# Editing a nanobody against Plasmodium IF-3

The target was translation initiation factor IF-3 from Plasmodium, possibly a single domain of it: MKQLKMKSENKTVKQLRITPRIGANDLLIKINSAKQFLIGRHRVKFILTLKGREYTNIENVKKIFNKISEELKPYGNSETMRHSGNVVSQLFNLKAKKKN

The starting binder was a 123-residue nanobody: QVQLVESGGGLAKPGGSLRLSCVATGTLSSMLNPGWYRQAPGKDRELVAEIDLVGTTNYADSVKGRFTISRDDAKNAVYLQMSDLKSEDTAVYYCNIESLRRRGGRVGIEEYWGQGTRVTVSS

Structure prediction before any mutation:
Amino acid sequence: MKQLKMKSENKTVKQLRITPRIGANDLLIKINSAKQFLIGRHRVKFILTLKGREYTNIENVKKIFNKISEELKPYGNSETMRHSGNVVSQLFNLKAKKKN
Amino acid sequence: QVQLVESGGGLAKPGGSLRLSCVATGTLSSMLNPGWYRQAPGKDRELVAEIDLVGTTNYADSVKGRFTISRDDAKNAVYLQMSDLKSEDTAVYYCNIESLRRRGGRVGIEEYWGQGTRVTVSS
Repeated sequence: MKQLKMKSENKTVKQLRITPRIGANDLLIKINSAKQFLIGRHRVKFILTLKGREYTNIENVKKIFNKISEELKPYGNSETMRHSGNVVSQLFNLKAKKKN
Repeated sequence: QVQLVESGGGLAKPGGSLRLSCVATGTLSSMLNPGWYRQAPGKDRELVAEIDLVGTTNYADSVKGRFTISRDDAKNAVYLQMSDLKSEDTAVYYCNIESLRRRGGRVGIEEYWGQGTRVTVSS
């Protein structure tokens, strides 16, 4: 019997899949979803898959992840990107809440 | 053919500083997660520092605050600034670079290792 434990600190990791050719509006939609997940105390992992000639778009991949990191900076802490096969991913962990 | 050339190792006293350099020769598309690893005698190779495409860094706990990794994409180079050196930092340091490579119609990641540069910290 598998016990499902829900703790107040951490929840499941939400995955958001993107491609190197994602349009700006679609990327913002994904980023806004990530913000809501982080507010809801879910960690977020962006997953980007490279296919065919997309390996020549490394500058665009960099631009995409830079945009994600900048937008999510107030909401979560990034871990180092991971590469496996043709997949690039980056995990964003929960940020400790600041006192006002 | 890609080769990694490491330099900057040598003998240092406790509290001293060294700067390791790693430069890729040949055709390299991009450095994905360049990093430095080390292996002391009788120990397993361990991660020292790595830096990703967007500048996010990861350091071993034992070197945080003392070592700084950086990258120069124009030169395909990776650097490790080592400060406040300690005897436990004595090891052979290896550069590791991952890069995207197309072979035929497939895209994959190729991993390259340097031959190592020796760092000795002794009083």

Residues are numbered sequentially along each chain, without an antibody numbering scheme. All structures and binding effects here were predicted, and none was measured.

The site spanned helix, strand and loop. The binder's CDR2 lay across target E79 to R82 and reached the helical residues I58, F65 and N66. CDR1 met target I58, M81 and H83, CDR3 touched target Y55, H83 and S84, and framework D73 formed a salt bridge with target K62.

A script chose the binder edits, and each trial was compared with the best design so far, called the baseline.

## Trial 1: D52T + V54T + T57I

In CDR2, D52 packed against target T80 and M81 and hydrogen-bonded to the M81 backbone. V54 contacted target F65, N66 and M81, while T57 only grazed T80.

The variant came out far behind in the prediction, with no reliable pose. Threonine may have missed the aspartate's hydrogen bond at 52, or brought an unwelcome hydroxyl to a largely nonpolar patch at 54.

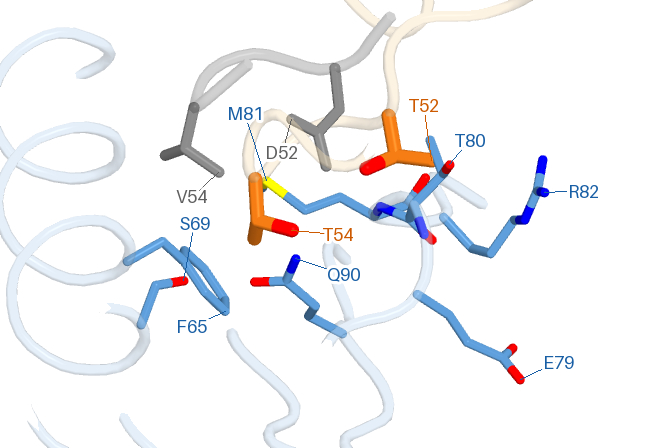
V54T and D52T near target F65, T80 and M81, with old side chains gray, new ones orange and target residues blue. Only one of the repeated predictions is pictured each time, with dashes for its possible hydrogen bonds; some don't hold up in repeat predictions, and the text doesn't count them.

## Trial 2: E50Q + T57I + I109N

Binder E50 rested on target T80 and formed a salt bridge with R82. T57 brushed target T80, and I109 in CDR3 lay against target H83 and S84.

This combination badly underperformed in silico, and its placement was uncertain. Glutamine cannot form a salt bridge, and asparagine offers less nonpolar surface than isoleucine, so either loss could have mattered.

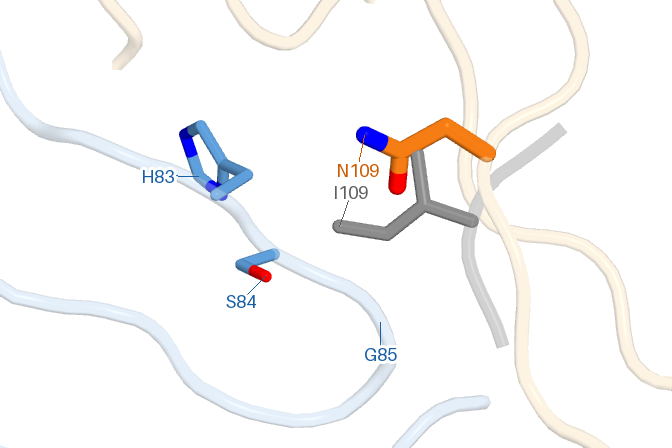
I109N beside target H83, S84 and G85.

## Trial 3: D52E + L53V + N58I

Next to D52 and its bond to the target M81 backbone, binder L53 packed against target I58 and M81. Binder N58 barely reached target T80 and R82.

The prediction put the variant far behind and gave no dependable complex. Both D52E and L53V preserve chemistry but alter reach, suggesting that side-chain length may matter here.

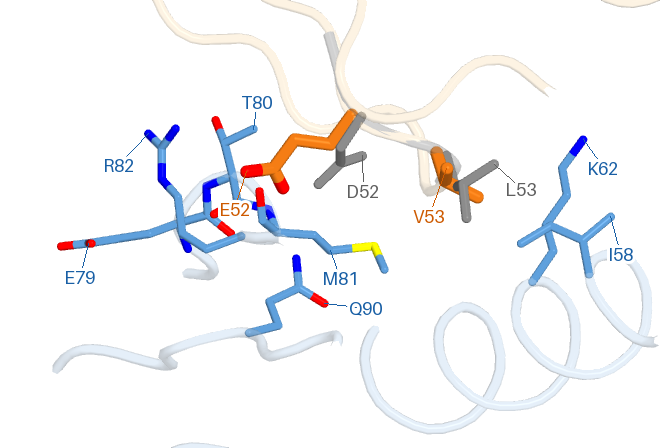
D52E and L53V on the baseline pose, near target I58, T80 and M81.

## Trial 4: L53A + T56E + N58D

Binder L53 bridged target I58 and M81, binder T56 lay on target E79 and T80, and N58 sat at the fringe of the interface.

These edits underperformed by a wide margin in silico, leaving the pose unresolved. Alanine removes most of leucine's packing surface, and the new glutamate may have been repelled by target E79.

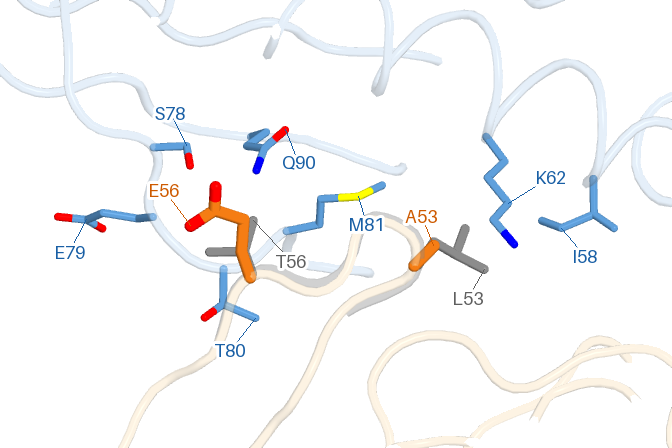
L53A and T56E on the baseline pose, near target I58, E79 and M81.

## Trial 5: S30T + L32V + L53Y

In CDR1, S30 contacted target I58 and L32 contacted target H83. Binder L53 shared the I58 contact and also touched M81.

The variant came out far behind in the prediction and could not be placed with confidence. Tyrosine may have crowded the space that leucine filled, while the shorter valine may have fallen short of target H83.

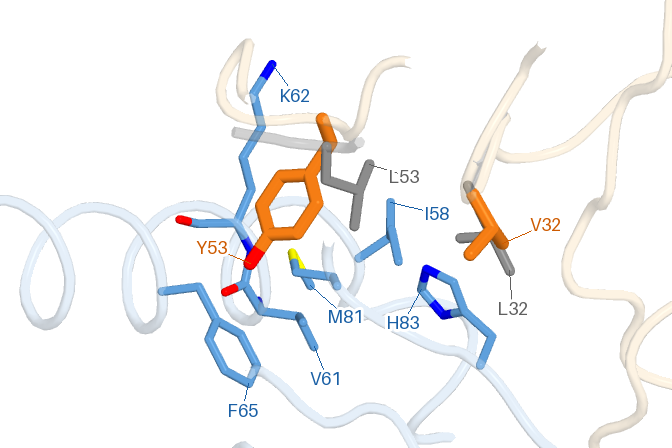
L53Y and L32V on the baseline pose, near target I58, M81 and H83.

## Trial 6: S30G + D52E + T57R

Binder S30 touched target I58, D52 bonded to the target M81 backbone, and T57 skimmed target T80.

In silico, this set greatly underperformed the baseline, without a trustworthy pose. D52E was shared with trial 3, consistent with its extra methylene misplacing the carboxylate, though it was never tested alone.

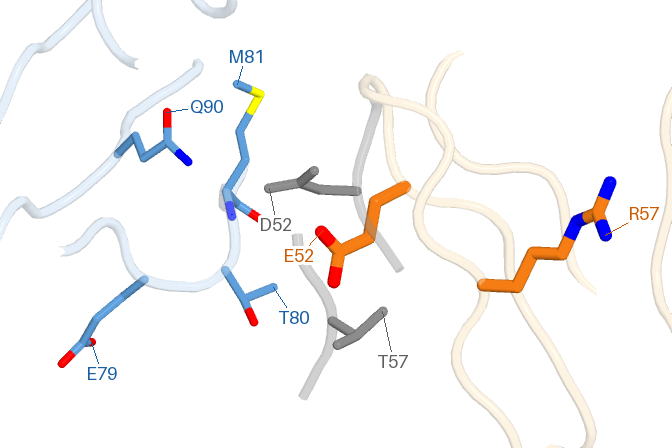
D52E and T57R near target E79, T80 and M81.

## Trial 7: D52I + L100Y + G108A

Binder D52 sat against target T80 and M81. In CDR3, L100 packed against target Y55, and G108 lightly touched target G85.

The variant fell far behind in the prediction, and no clear binding mode emerged. An isoleucine side chain cannot hydrogen-bond to the target backbone, although added bulk in CDR3 could also have been responsible.

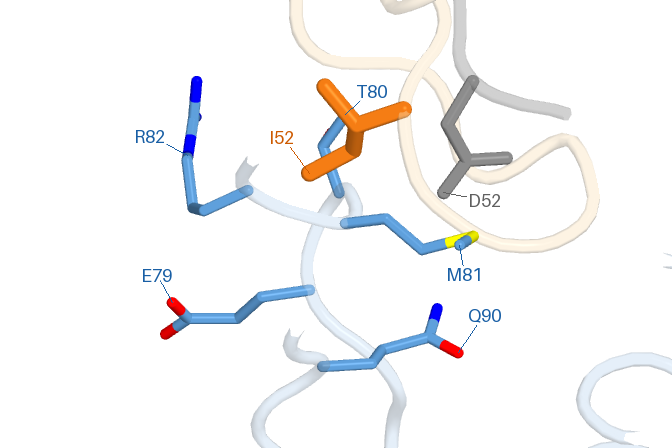
D52I on the baseline pose, near target T80, M81 and R82.

## Trial 8: S30Y + D52F + T56H

Three small polar residues became aromatic: binder S30 by target I58, D52 by target T80 and M81, and binder T56 by target E79 and T80.

The result underperformed heavily in silico, with no credible pose. The rings may have been too large, and phenylalanine also gave up the side-chain hydrogen bond at 52.

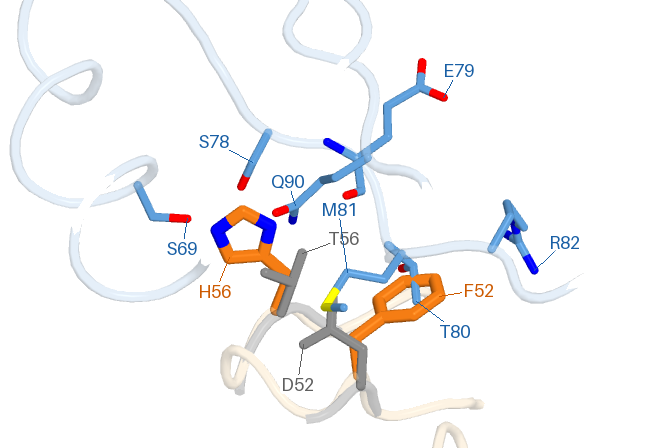
T56H and D52F on the baseline pose, near target E79, T80 and M81.

## Trial 9: L100I + R102L + G105R

In CDR3, L100 and R102 both leaned on target Y55, with R102 close to the like-charged target R53. G105 had no lasting target contact.

The design came out far behind in the prediction, its position uncertain. The contacts do not explain this, since removing R102 should have eased charge repulsion.

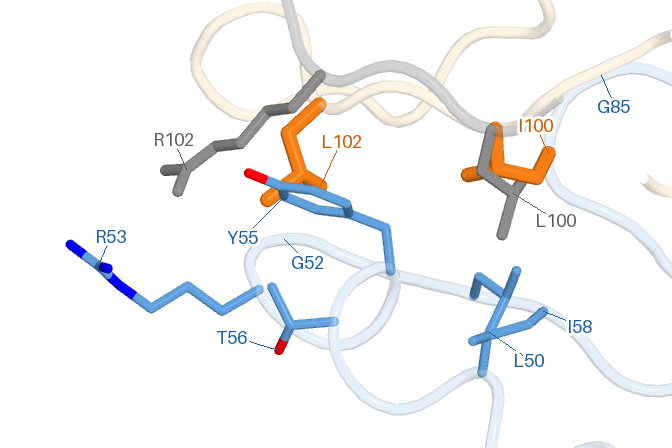
L100I and R102L on the baseline pose, near target R53, Y55 and I58.

## Trial 10: G55R + N58D + I109V

Binder G55 made no consistent target contact, N58 grazed target T80 and R82, and I109 packed against target H83 and S84.

This variant also underperformed sharply in silico and lacked a reliable pose. The contacts offer little explanation, though CDR2 may need glycine's backbone freedom at 55.

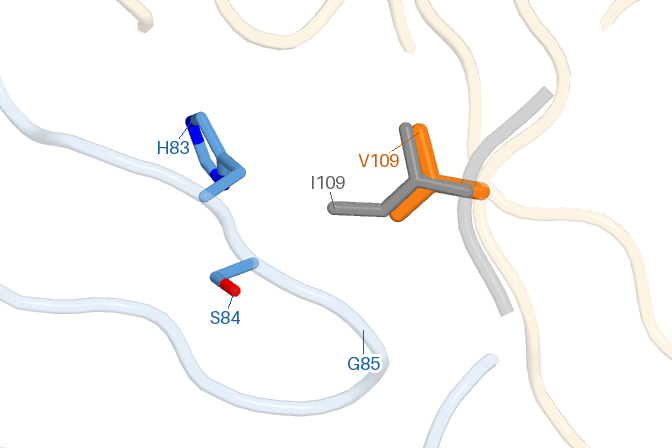
I109V on the baseline pose, beside target H83, S84 and G85.

## Trial 11: E98K + L100I + V107I

In CDR3, E98 had no persistent target contact, while L100 and V107 both rested on target Y55.

The variant came out ahead in the prediction and became the baseline, carrying all three edits forward. I100 kept target Y55 and added I58, and I107 reached target L50 and N86 as well as Y55. K98 still made no regular contact. Elsewhere, binder E50 gained a hydrogen bond to target T80, L53 reached target K62, and I109 lost target S84.

Broader nonpolar packing by CDR3 is a plausible reason, but no single edit can be credited. L100I had also appeared in trial 9, so its companions evidently mattered.

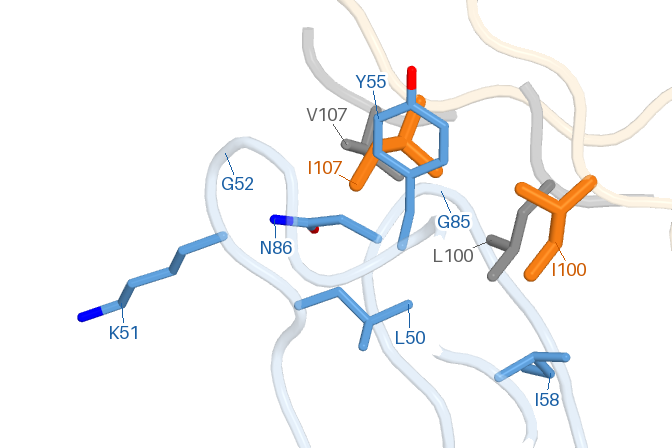
V107I and L100I near target L50, Y55, I58 and N86.

## Trial 12: L32R + V54T + N58R

Binder L32 lay against target H83, V54 against target F65, N66 and M81, and N58 at the edge of target T80.

Against the new baseline, the variant came out far behind in the prediction, with no convincing pose. As in trial 1, threonine may have been too polar at 54. Arginine may also have been an awkward substitute for leucine's compact packing.

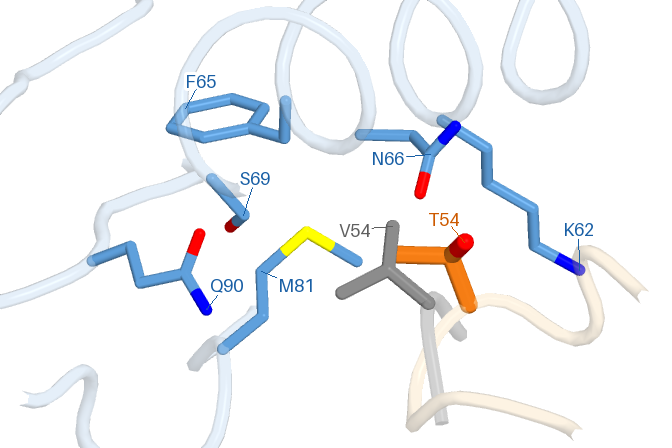
V54T near target F65, N66 and M81.

## Trial 13: S30Q + N33M + L53H

Binder S30 now only brushed target I58. N33 hydrogen-bonded to the target M81 backbone, and L53 packed against target I58, K62 and M81.

These changes underperformed severely in silico, and the complex was poorly defined. Methionine probably could not replace asparagine's hydrogen bond, and histidine put a polar ring into a mostly aliphatic setting.

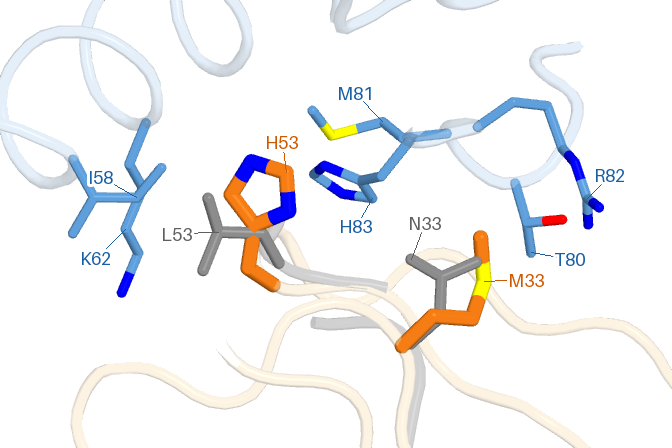
L53H and N33M on the baseline pose, near target I58, K62 and M81.

## Trial 14: E50Q + D52M + V54L

Binder E50 hydrogen-bonded to target T80 and D52 to the target M81 backbone, while V54 contacted target F65, N66 and M81.

The variant came out far behind in the prediction and adopted a different pose. Q50 had no stable contact, and M52 only grazed target R21 and I22. L54 packed against target P20, L48 and V61 and made a backbone hydrogen bond to N60. Losing the polar anchors may have released CDR2 from its site, and the new contacts apparently did not compensate.

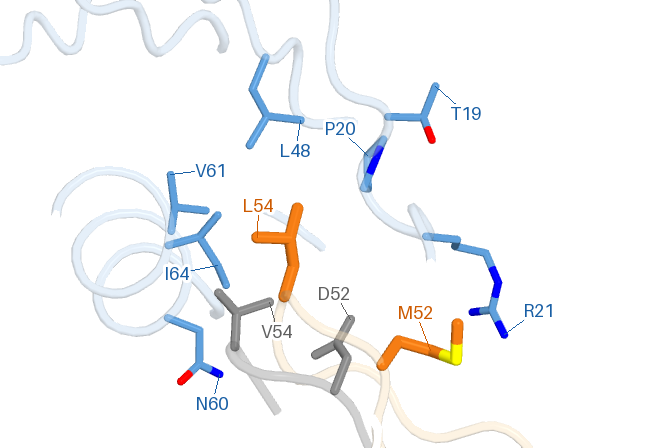
V54L and D52M in superposed binders, near target P20, R21, L48 and V61.

## Trial 15: N33D + L53V + V54E

All three original binder residues met target M81: N33 by a backbone hydrogen bond, L53 and V54 by packing.

In silico the variant underperformed by a large margin, with no secure placement. Aspartate lacks asparagine's side-chain donor, valine shortens the reach at 53, and glutamate would put charge against target F65 and M81. Any of these could have been costly.

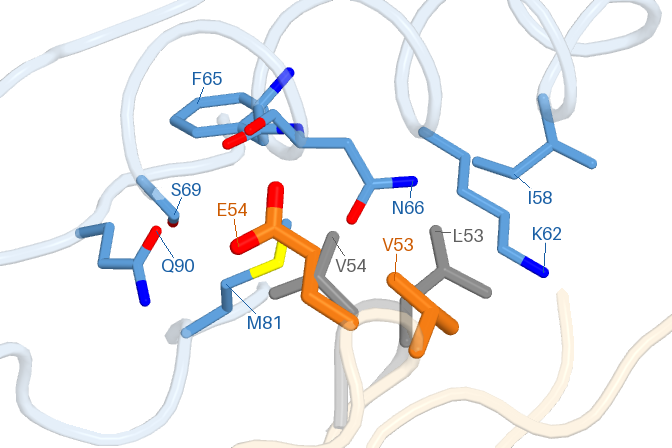
V54E and L53V on the baseline pose, near target I58, F65 and M81.

## Trial 16: S30G + P34G + I107V

In CDR1, S30 skimmed target I58 and P34 had no sustained target contact. I107, which this trial returned to valine, packed against target L50, Y55 and N86.

The variant far outperformed the baseline in silico, and all three edits were kept. G30 still only grazed target I58, and G34 made no regular contact. V107 now lay against target L50, R53 and T56. Binder L32 gained target V88, N33 packed against target H83, and L53 reached target V61, while E50 lost its hydrogen bond to target T80.

The glycines may have let CDR1 settle more closely, improving their neighbours' packing. This remains an inference, because the edits came together and S30G had also been part of trial 6.

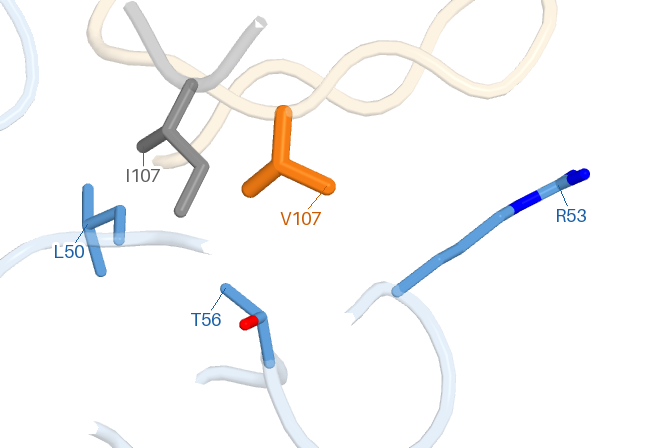
I107V in superposed binders, near target L50, R53 and T56.

## The best design

The best design came from trial 16: QVQLVESGGGLAKPGGSLRLSCVATGTLSGMLNGGWYRQAPGKDRELVAEIDLVGTTNYADSVKGRFTISRDDAKNAVYLQMSDLKSEDTAVYYCNIKSIRRRGGRVGIEEYWGQGTRVTVSS

It differed from the start by S30G + P34G + E98K + L100I and came out far ahead of it in the prediction, with a confidently modelled interface. CDR2 was unchanged in sequence. In CDR3, K98 now touched target H83, and R102 hydrogen-bonded to the backbone of target T56.

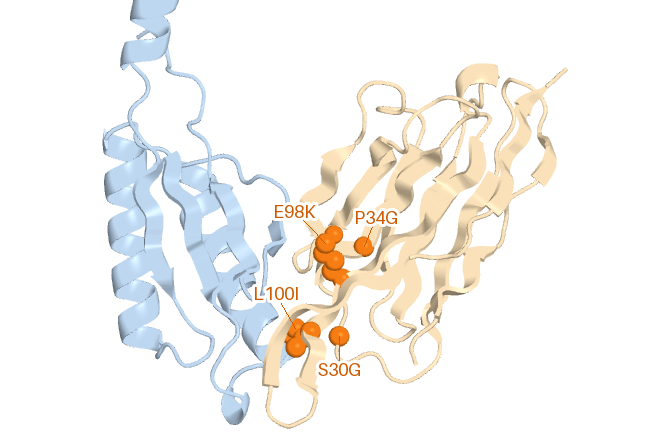
The whole final complex, with the target pale blue, the binder pale orange and side chains that differ from the start as orange spheres.

## What this target wants

The predictions favor small polar anchors at the target M81 backbone, supplied by binder N33 and D52, with acidic residues at binder 50 and 73 facing target R82 and K62. They also favor medium-sized aliphatic side chains: binder L53 against target I58, V61 and M81, V54 against target F65 and M81, and L32 against target I58, H83 and V88. In CDR3, branched nonpolar residues at 100, 107 and 109 gathered around target L50. Glycines at binder 30 and 34 accompanied the large predicted gain, perhaps through flexibility.

The predictions argue against removing the anchors, changing side-chain size at binder 52 to 54, or placing polar groups on the nonpolar patch. Every variant that edited CDR2 came out far behind, even with conservative substitutions. Because edits always came in groups, that warning is firmer for the loop as a whole than for any one residue.